The target is an AraC effector-binding domain-containing protein from Floricoccus, or possibly one domain of that protein.

Target sequence: MNYKIINIEEQKFLGKSCGRVNTETDFSIFWMKFYEKNKNYDGITYGVSSDFMDDEFTYMICVPLTEEDRVKDFQPIVVDAATYVIFELVGPVNEAIPSAWGFAMKNFDLAESPNLEVYYSGNRMDVNYKMELWIPIKNKSLYI

Starting minibinder sequence: VSLSFIIQFLRWFRFAINNGNIAAAAVFLEDFLDFFFSSLSSSSSSSSDFDRSFRFLRRALESLVEEYKDVDDESEDLVRLLRRFLREF

Predicted structure:
């Protein structure tokens, strides 16, 4: 698994909340609506998951602050500083993302602060699709 | 095991089933559950957050059994796997 551990300072994005969601939510609907409303947007997007409680969490679709003129109805948001394991993933997301979560669970002490899915352009189901998964961790020294 | 991990793993597991290959998704689930149950025997996992996560995971697996039983052969392989782990709860 290709990853690095980085202390990341406070991050600012433009974000739009998808609301409180759970494991049965159809997330593809949120992404379809984003691209339908922002048809010419071809930059980086983020799926930000936060405020985990019971079986729910908040999901936000975010873009870089520099994209203010290319999206509609997005508001500034802040993700607090944290230490991340950052996975550099290649392949269809239905295989790559759960594989990374499984690896992270086995090898790191995971924090409950926000985690980020960093989507580059391209078809997310493509065998060569590239993305990043940022998972917050509590303690770097527990790798045995 | 963290709550965020259980939620995100189950979310992405469901995505994999619904938009991909059930057999491949089942491999990820089996690997997770094998690790999850082996770690219970070696840790002090008695916090109230862990207990809620444990009950959530059990309910999620039960729901998956009801959703996928009697659907097709590949789904029945998944259901058989889920029932195996549910006996551990």
């Amino acid at each position: 698994m290709n990853y690095k551990i980085i202390n990341i300072e406070e991050q600012k994005f433009l974000g739009k909340s998808c609301g409180r969601v759970n494991t049965e939510t159809d997330f593809s609907i949120f992404w379809m609506k984003f691209y339908e409303k922002n048809k010419n947007y071809d930059g980086i997007t983020y799926g930000v998951s936060s405020d985990f409680m019971d079986d729910e969490f908040t999901y936000m679709i975010c873009v870089p602050l520099t994209e203010e003129d290319r999206v509609k109805d997005f508001q500034p948001i802040v993700v607090d500083a944290a230490t991340y394991v950052i996975f550099e993933l290649v392949g269809p997301v239905n295989e790559a993302i759960p594989s990374a979560w499984g690896f992270a669970m086995k090898n790191f002490d995971l924090a409950e602060s926000p985690n980020l899915e960093v989507y580059y352009s391209g078809n997310r189901m493509d065998v060569n699709y590239k993305m990043e998964l940022w998972i917050p961790i509590k303690n770097k020294s527990l790798y045995i | 095991v963290s709550l965020s991990f259980i939620i995100q793993f189950l979310r992405w597991f469901r995505f994999a089933i619904n938009n991909g290959n059930i057999a491949a998704a089942a491999v990820f689930l089996e690997d997770f559950l094998d690790f999850f149950f082996s770690s219970l025997s070696s840790s002090s996992s008695s916090s109230s957050d862990f207990d809620r996560s444990f009950r959530f995971l059990r309910r999620a697996l039960e729901s998956l059994v009801e959703e996928y039983k009697d659907v097709d052969d590949e789904s029945e392989d998944l259901v058989r796997l889920l029932r195996r782990f549910l006996r551990e709860f």

All structures and binding outcomes here come from a structure prediction model, and none has been measured in an assay.

## Mutant 1

What happens when the starting binder receives S4A, W12M, G20A and F28L?

Result: Predicted binding is greatly reduced, so the start remains the working design. The binder's A4 lacks the hydrogen bonds that S4 makes to target E112. M12 gives up target V93 while gaining W101, and L28 only grazes the helix where F28 covers target E95, P98 and S99. Smaller side chains may fill this surface less well, but no single substitution can be blamed.

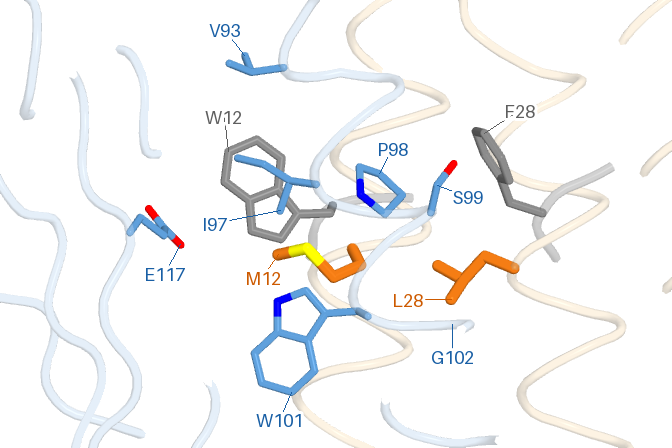
W12M and F28L beside target V93, I97, P98 and W101, with old side chains in gray, new ones in orange and target residues in blue. Here and below, any dashes link polar atoms that lie close in one sampled model; some don't hold up in repeat predictions, and the text doesn't count them.

## Mutant 2

How does the binder fare with L3F, L10K, F15E and F35H?

Result: It underperforms badly in silico. The binder's F3 keeps a backbone hydrogen bond to target E112 but leaves F52 and M53. E15 puts a charge where F15 lies against target V93, N94 and M125, plausibly a poor match for that partly nonpolar patch. K10 and H35 keep their predecessors' partners, while the salt bridge from binder R14 to target E24 disappears.

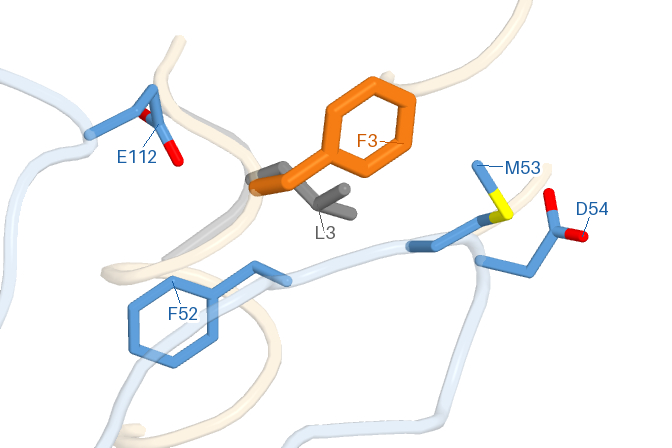
L3F with target F52, M53, D54 and E112.

## Mutant 3

What is the effect of W12I, R14F, N19S and G20T?

Result: The set is predicted to be very harmful. The binder shifts on the target, and its I12 reaches target I97, P98 and W101 but not V93. F14 rests on target T23 and, being uncharged, cannot reproduce the salt bridge to E24. A new backbone hydrogen bond between binder S19 and target N94 apparently falls short of compensating.

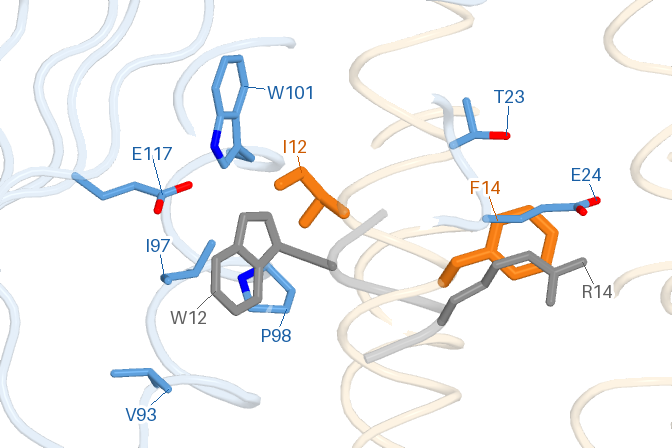
W12I and R14F with target T23, E24, V93, I97, P98 and W101.

## Mutant 4

Do S4D, R14M, F28H and R52I change predicted binding?

Result: They are predicted to diminish it sharply. The binder's D4 loses the hydrogen bonds to target E112, and the two negative charges may repel each other. M14 forfeits the salt bridge to target E24, and H28 retains only target S99. Binder position 52 has no lasting contact in either form.

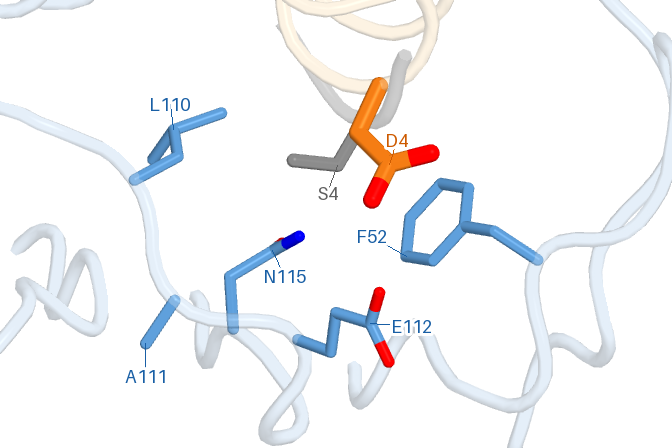
S4D with target F52, L110, E112 and N115.

## Mutant 5

What follows from L10R, F15I and F56L?

Result: Predicted binding is reduced. The binder's R10 still meets target T23, but I15 leaves V93 and M125 and only brushes N94. L56 no longer reaches target D55, and binder F5 loses target L110. The interface thins in several places, so the cost cannot be assigned to one of them.

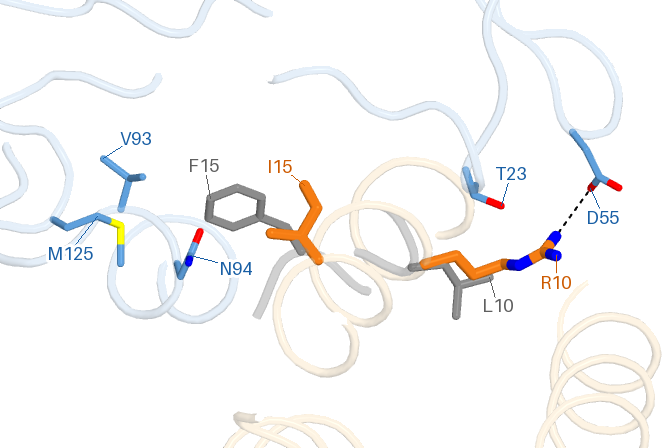
F15I and L10R with target T23, V93, N94 and M125.

## Mutant 6

How do R11S, A16G and F32L affect the design?

Result: The mutant strongly underperforms in silico, and the model cannot place it reliably on the target. In the working design, R11 lies against target F27 and forms a salt bridge with E117, A16 touches N94, and F32 touches M105. Serine has neither arginine's reach nor its charge, and glycine tends to loosen a helix. Either could contribute.

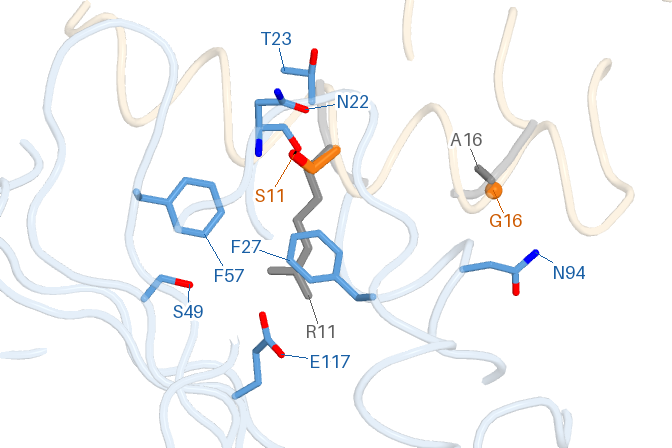
R11S and A16G with target F27, N94 and E117.

## Mutant 7

What do R11G, F15L and F35P do together?

Result: They are predicted to be severely harmful, and no dependable complex emerges. Glycine removes the binder side chain that pairs with target E117. Proline replaces a ring that lies on target M105 and K106, and it may also disrupt the binder's second helix. The part played by L15 is unknown.

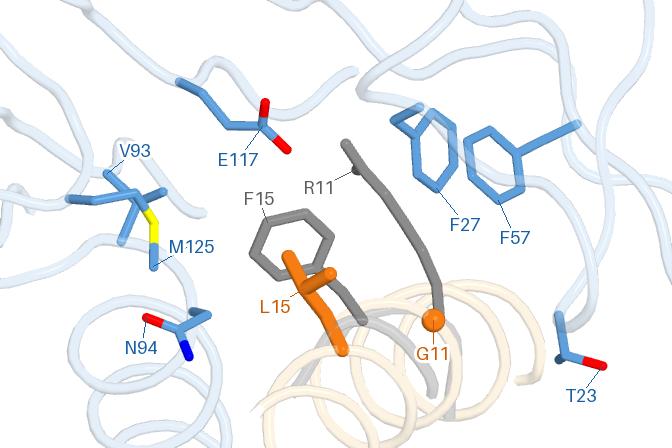
R11G and F15L with target F27, V93, N94, E117 and M125.

## Mutant 8

How does the combination of F9M, R11A and F28I perform?

Result: Predicted binding falls steeply. The binder's A11 still touches target F27 but cannot form a salt bridge with E117, which suggests that nonpolar contact alone is insufficient there. M9 gains target M105, whereas I28 keeps only P98. Binder L3 also loses its hold on target F52, M53 and E112.

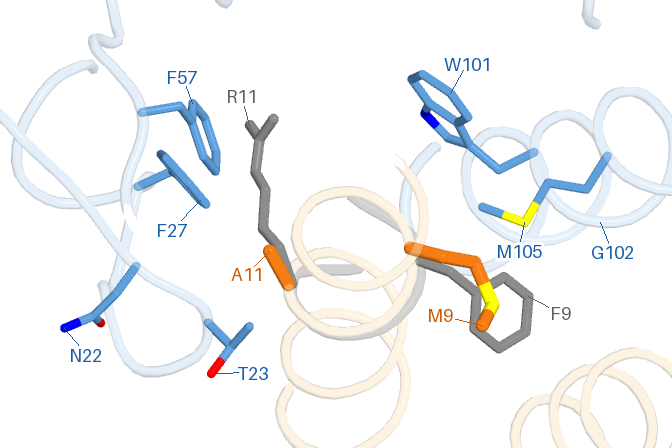
R11A and F9M with target F27, W101, G102 and M105.

## Mutant 9

What comes of L3V, R14E and R52Y?

Result: The mutant underperforms the working design in silico. The binder's shorter V3 leaves target F52 and M53 and merely skims D54 and E112. E14 reverses the charge that pairs with target E24, probably turning attraction into repulsion. Y52 adds only a faint contact with target D54.

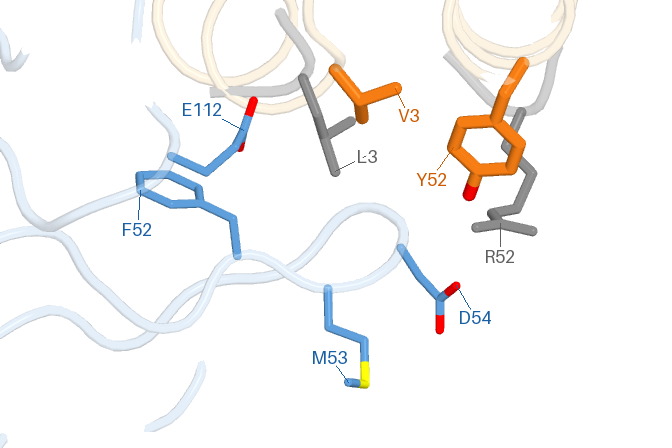
L3V and R52Y with target F52, M53, D54 and E112.

## Mutant 10

How does the binder respond to F9I, R11N, N19L and F28V?

Result: These substitutions are predicted to diminish binding greatly, leaving its position on the target uncertain. The binder's N11 is polar but short and neutral, so it cannot supply the salt bridge to target E117. I9 and V28 also replace rings near target P98 with branched side chains less suited to helices, which may add to the loss.

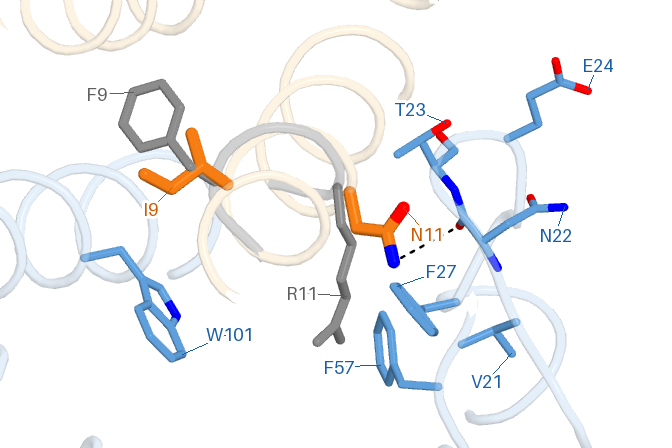
R11N and F9I with target T23, F27, F57 and W101.

## Mutant 11

What is predicted for I7Y, R11E, R14K and N19Q?

Result: Predicted binding is much reduced, with no trustworthy arrangement of the two proteins. The binder's E11 would bring a negative charge toward target E117. Y7 may crowd the space that I7 occupies among target T23, F52, D55 and F57. K14 preserves a positive charge, but its own effect cannot be separated out.

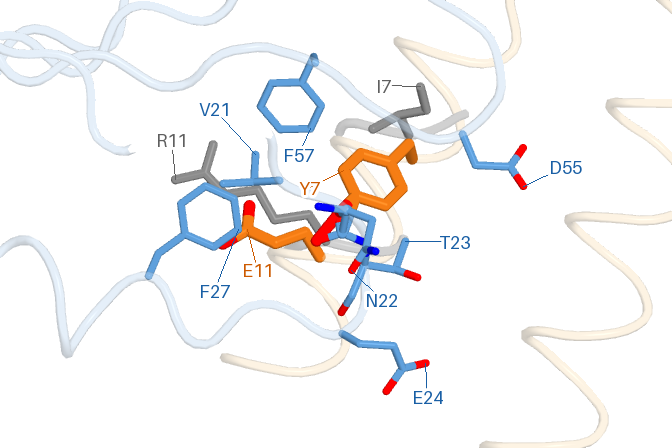
I7Y and R11E with target T23, F27, D55 and F57.

## Mutant 12

Where do F5N, A16S and F28L leave the design?

Result: Predicted binding is improved, and all three substitutions enter the working design. The binder's S16 adds a hydrogen bond to the backbone of target N94, something alanine's side chain cannot do. N5 keeps target M105 and L110 but releases W101, which binder F9 now meets more fully. L28 holds target P98 and S99.

The hydrogen bond and the rearrangement around W101 are plausible reasons for the gain. F28L also appears in mutant 1, so its accompanying substitutions evidently matter.

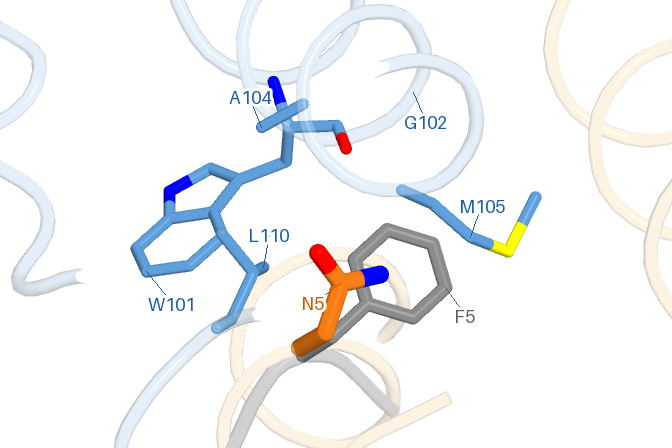
F5N with target W101, M105 and L110.

## Mutant 13

What happens when the new working design takes Q8D, F9L, R11A and F56W?

Result: It underperforms by a wide margin in silico, and the modelled complex is unreliable. In the working design, Q8 hydrogen-bonds to target S49 and N115 while lying against F52 and W101. Aspartate is shorter and would carry a negative charge near target E117, just as A11 removes that residue's positive partner. L9 also takes away a ring that contacts target P98, W101 and G102.

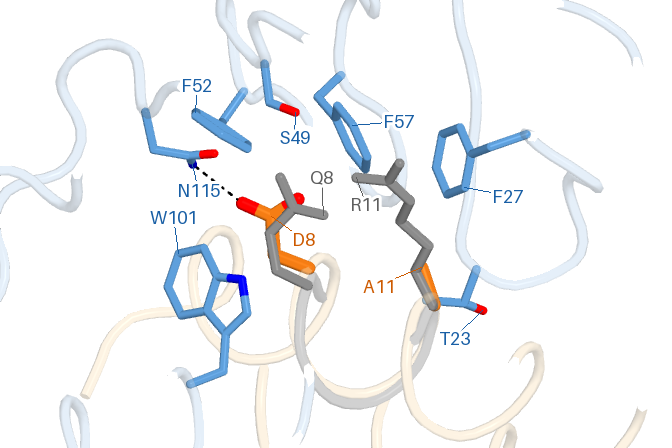
Q8D and R11A with target F27, S49, F52, W101 and N115.

## Mutant 14

What is the outcome of S2G, L28M, F32N and F36V?

Result: The set is predicted to be harmless, with binding essentially unchanged, and it is not carried forward. The binder's G2 loses a hydrogen bond to target E112, and M28 keeps only P98. N32 contacts target G102 in place of M105, which V36 now reaches. Binder N5 gains a hydrogen bond to the backbone of target A111, so losses and gains may roughly cancel.

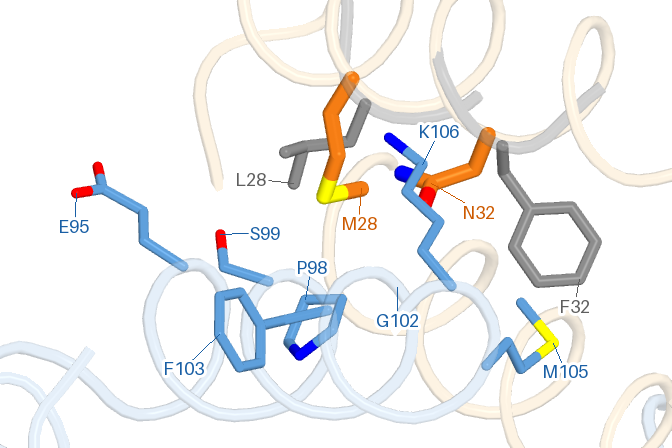
L28M and F32N with target P98, S99, G102 and M105.

## Mutant 15

How do Q8L, W12K and F32L turn out?

Result: They are predicted to be highly harmful, and the model finds no convincing placement. The binder's L8 cannot make glutamine's hydrogen bonds to target S49 and N115. K12 substitutes a flexible, charged chain for the broad ring that covers target V93, I97 and P98, a likely mismatch with those nonpolar residues.

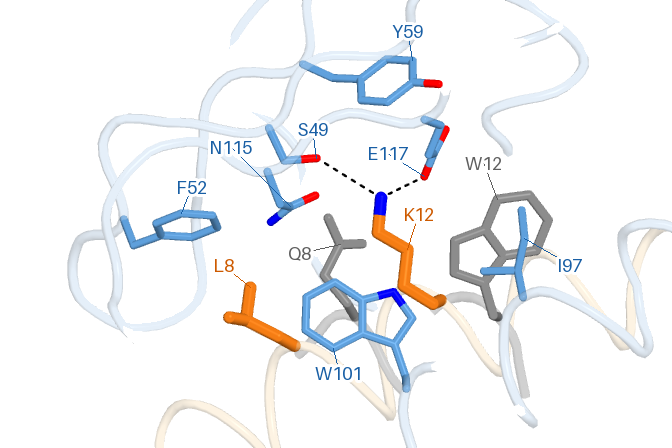
W12K and Q8L with target S49, I97, W101 and N115.

## Mutant 16

What do S4A, I7V, F15I and A24L bring?

Result: The mutant outperforms the working design in silico and replaces it, with all four substitutions kept. The binder's L24 reaches target E95, where alanine has no lasting contact. V7 retains target T23, D55 and F57, and binder Q8 now touches F57 too. A4 trades hydrogen bonds to target E112 for simple contact, while I15 sits only lightly against the target.

A longer side chain at 24 and a smaller one at 7 may improve the fit, though neither is tested alone. S4A and F15I both occur in earlier mutants that underperform, so those results are not verdicts on either substitution.

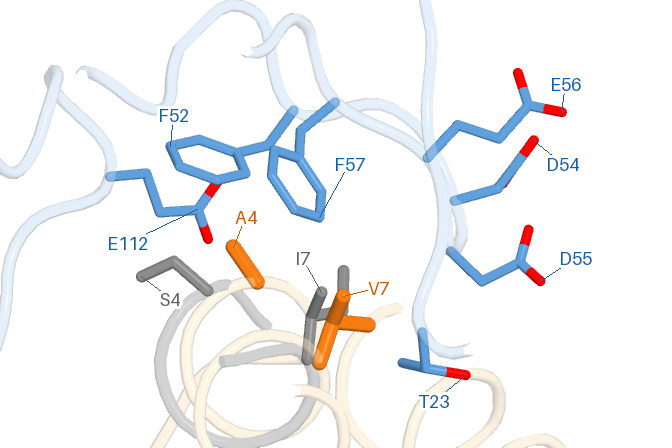
I7V and S4A with target T23, F52, D55, F57 and E112.

## Mutant 17

How does this working design respond to N5V, Q8F, R11K and W12L?

Result: Predicted binding is heavily reduced. The binder shifts, although its K11 keeps the salt bridge to target E117 and F8 keeps F52, F57 and W101. L12 abandons target V93, I97 and P98 for W101, and V5 leaves M105 and L110 for E112. Preserving the charge at binder position 11 thus seems insufficient when nearby packing changes.

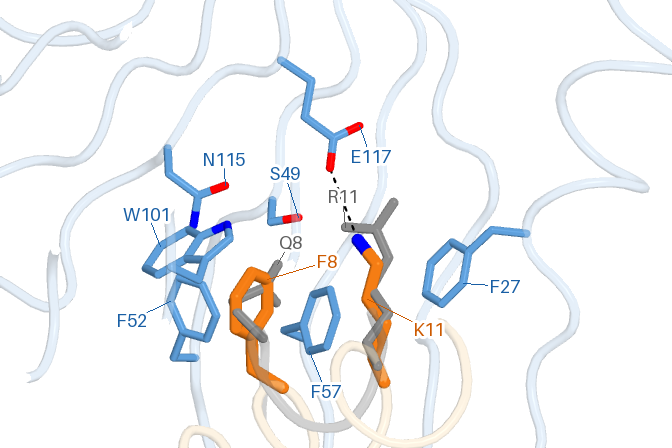
Q8F and R11K with target F27, F52, F57, W101 and E117.

## Mutant 18

What effect do A4E, N5Y, D31E and R52E have?

Result: They are predicted to diminish binding substantially. Yet the binder's E4 hydrogen-bonds to target N115, and Y5 spreads over W101, A104, M105 and L110, with hydrogen bonds to the backbone of A104 and F108. Against this, E31 loses the salt bridge to target K106, binder Q8 leaves target F52, and binder F9 leaves W101. These contacts do not readily explain so large a drop.

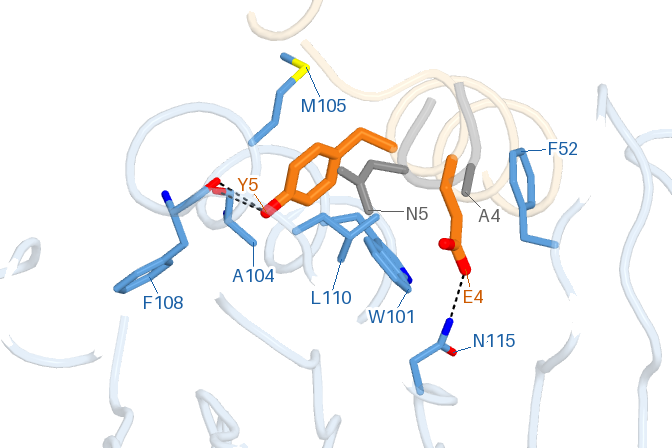
N5Y and A4E with target W101, A104, M105, F108, L110 and N115.

## Mutant 19

How does the binder do with L3Y, Q8K and L10Y?

Result: It underperforms markedly in silico, and the working design stands. The binder's K8 hydrogen-bonds to target S49 and N115 and forms a salt bridge with E117. Y3 adds a hydrogen bond to target D55, and Y10 rests on T23. Binder V7 loses target F57, and R14 loses some contact with E24. Burying lysine's charge among aromatic rings may be costly, but the contacts leave the outcome largely unexplained.

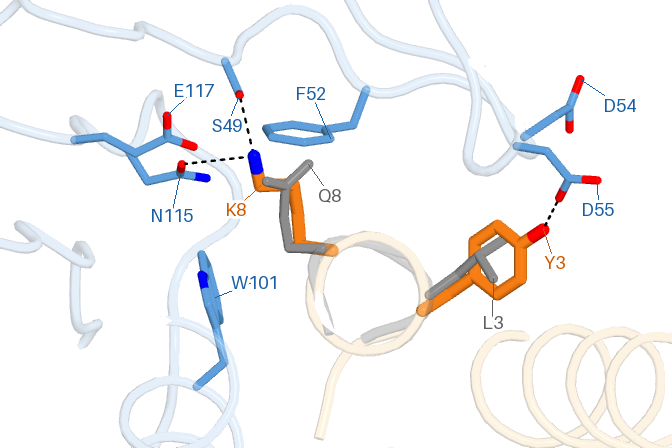
Q8K and L3Y with target S49, F52, D55, W101, N115 and E117.

## The final design

The best design overall is mutant 16, which differs from the start by S4A, F5N, I7V, F15I, A16S, A24L and F28L. Its predicted binding is greatly improved over the start, and its interface is modelled with confidence.

Final sequence: VSLANIVQFLRWFRISINNGNIALAAVLLEDFLDFFFSSLSSSSSSSSDFDRSFRFLRRALESLVEEYKDVDDESEDLVRLLRRFLREF

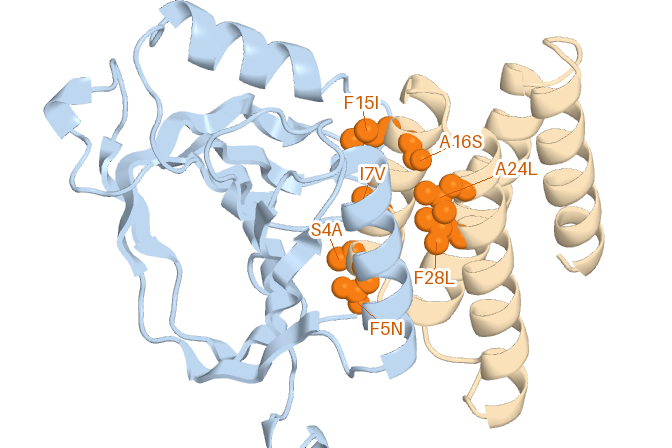
The whole final complex, with the target in pale blue, the binder in pale orange and side chains that differ from the start as orange spheres.

## What does this target want from a binder?

The predictions favor a first helix that keeps Q8, R11 and W12. Glutamine at 8 offers a neutral polar side chain among target F52, F57 and W101. Arginine at 11 lies along target T23 and F27 and pairs with E117, while tryptophan at 12 covers V93, I97 and P98. Every mutant that changes one of these strongly underperforms in silico, although each carries other substitutions too.

Around them, the predictions favor positive R14 opposite target E24, negative D31 opposite K106, and aromatic F9 against W101 and M105. The gains come with compact binder residues at 4, 5 and 7, a serine at 16 that hydrogen-bonds to the backbone of target N94, and leucines at 24 and 28 along target E95, P98 and S99. Binder F32 and F35 cover target M105, though position 32 can change within a set predicted to be harmless.

The predictions argue against acidic residues at binder positions 4, 8, 11 and 14, smaller replacements for W12, and probably glycine or proline within the contacting helices. Extra contacts alone are a poor guide, since mutants that gain hydrogen bonds or a salt bridge can still lose a great deal of predicted binding.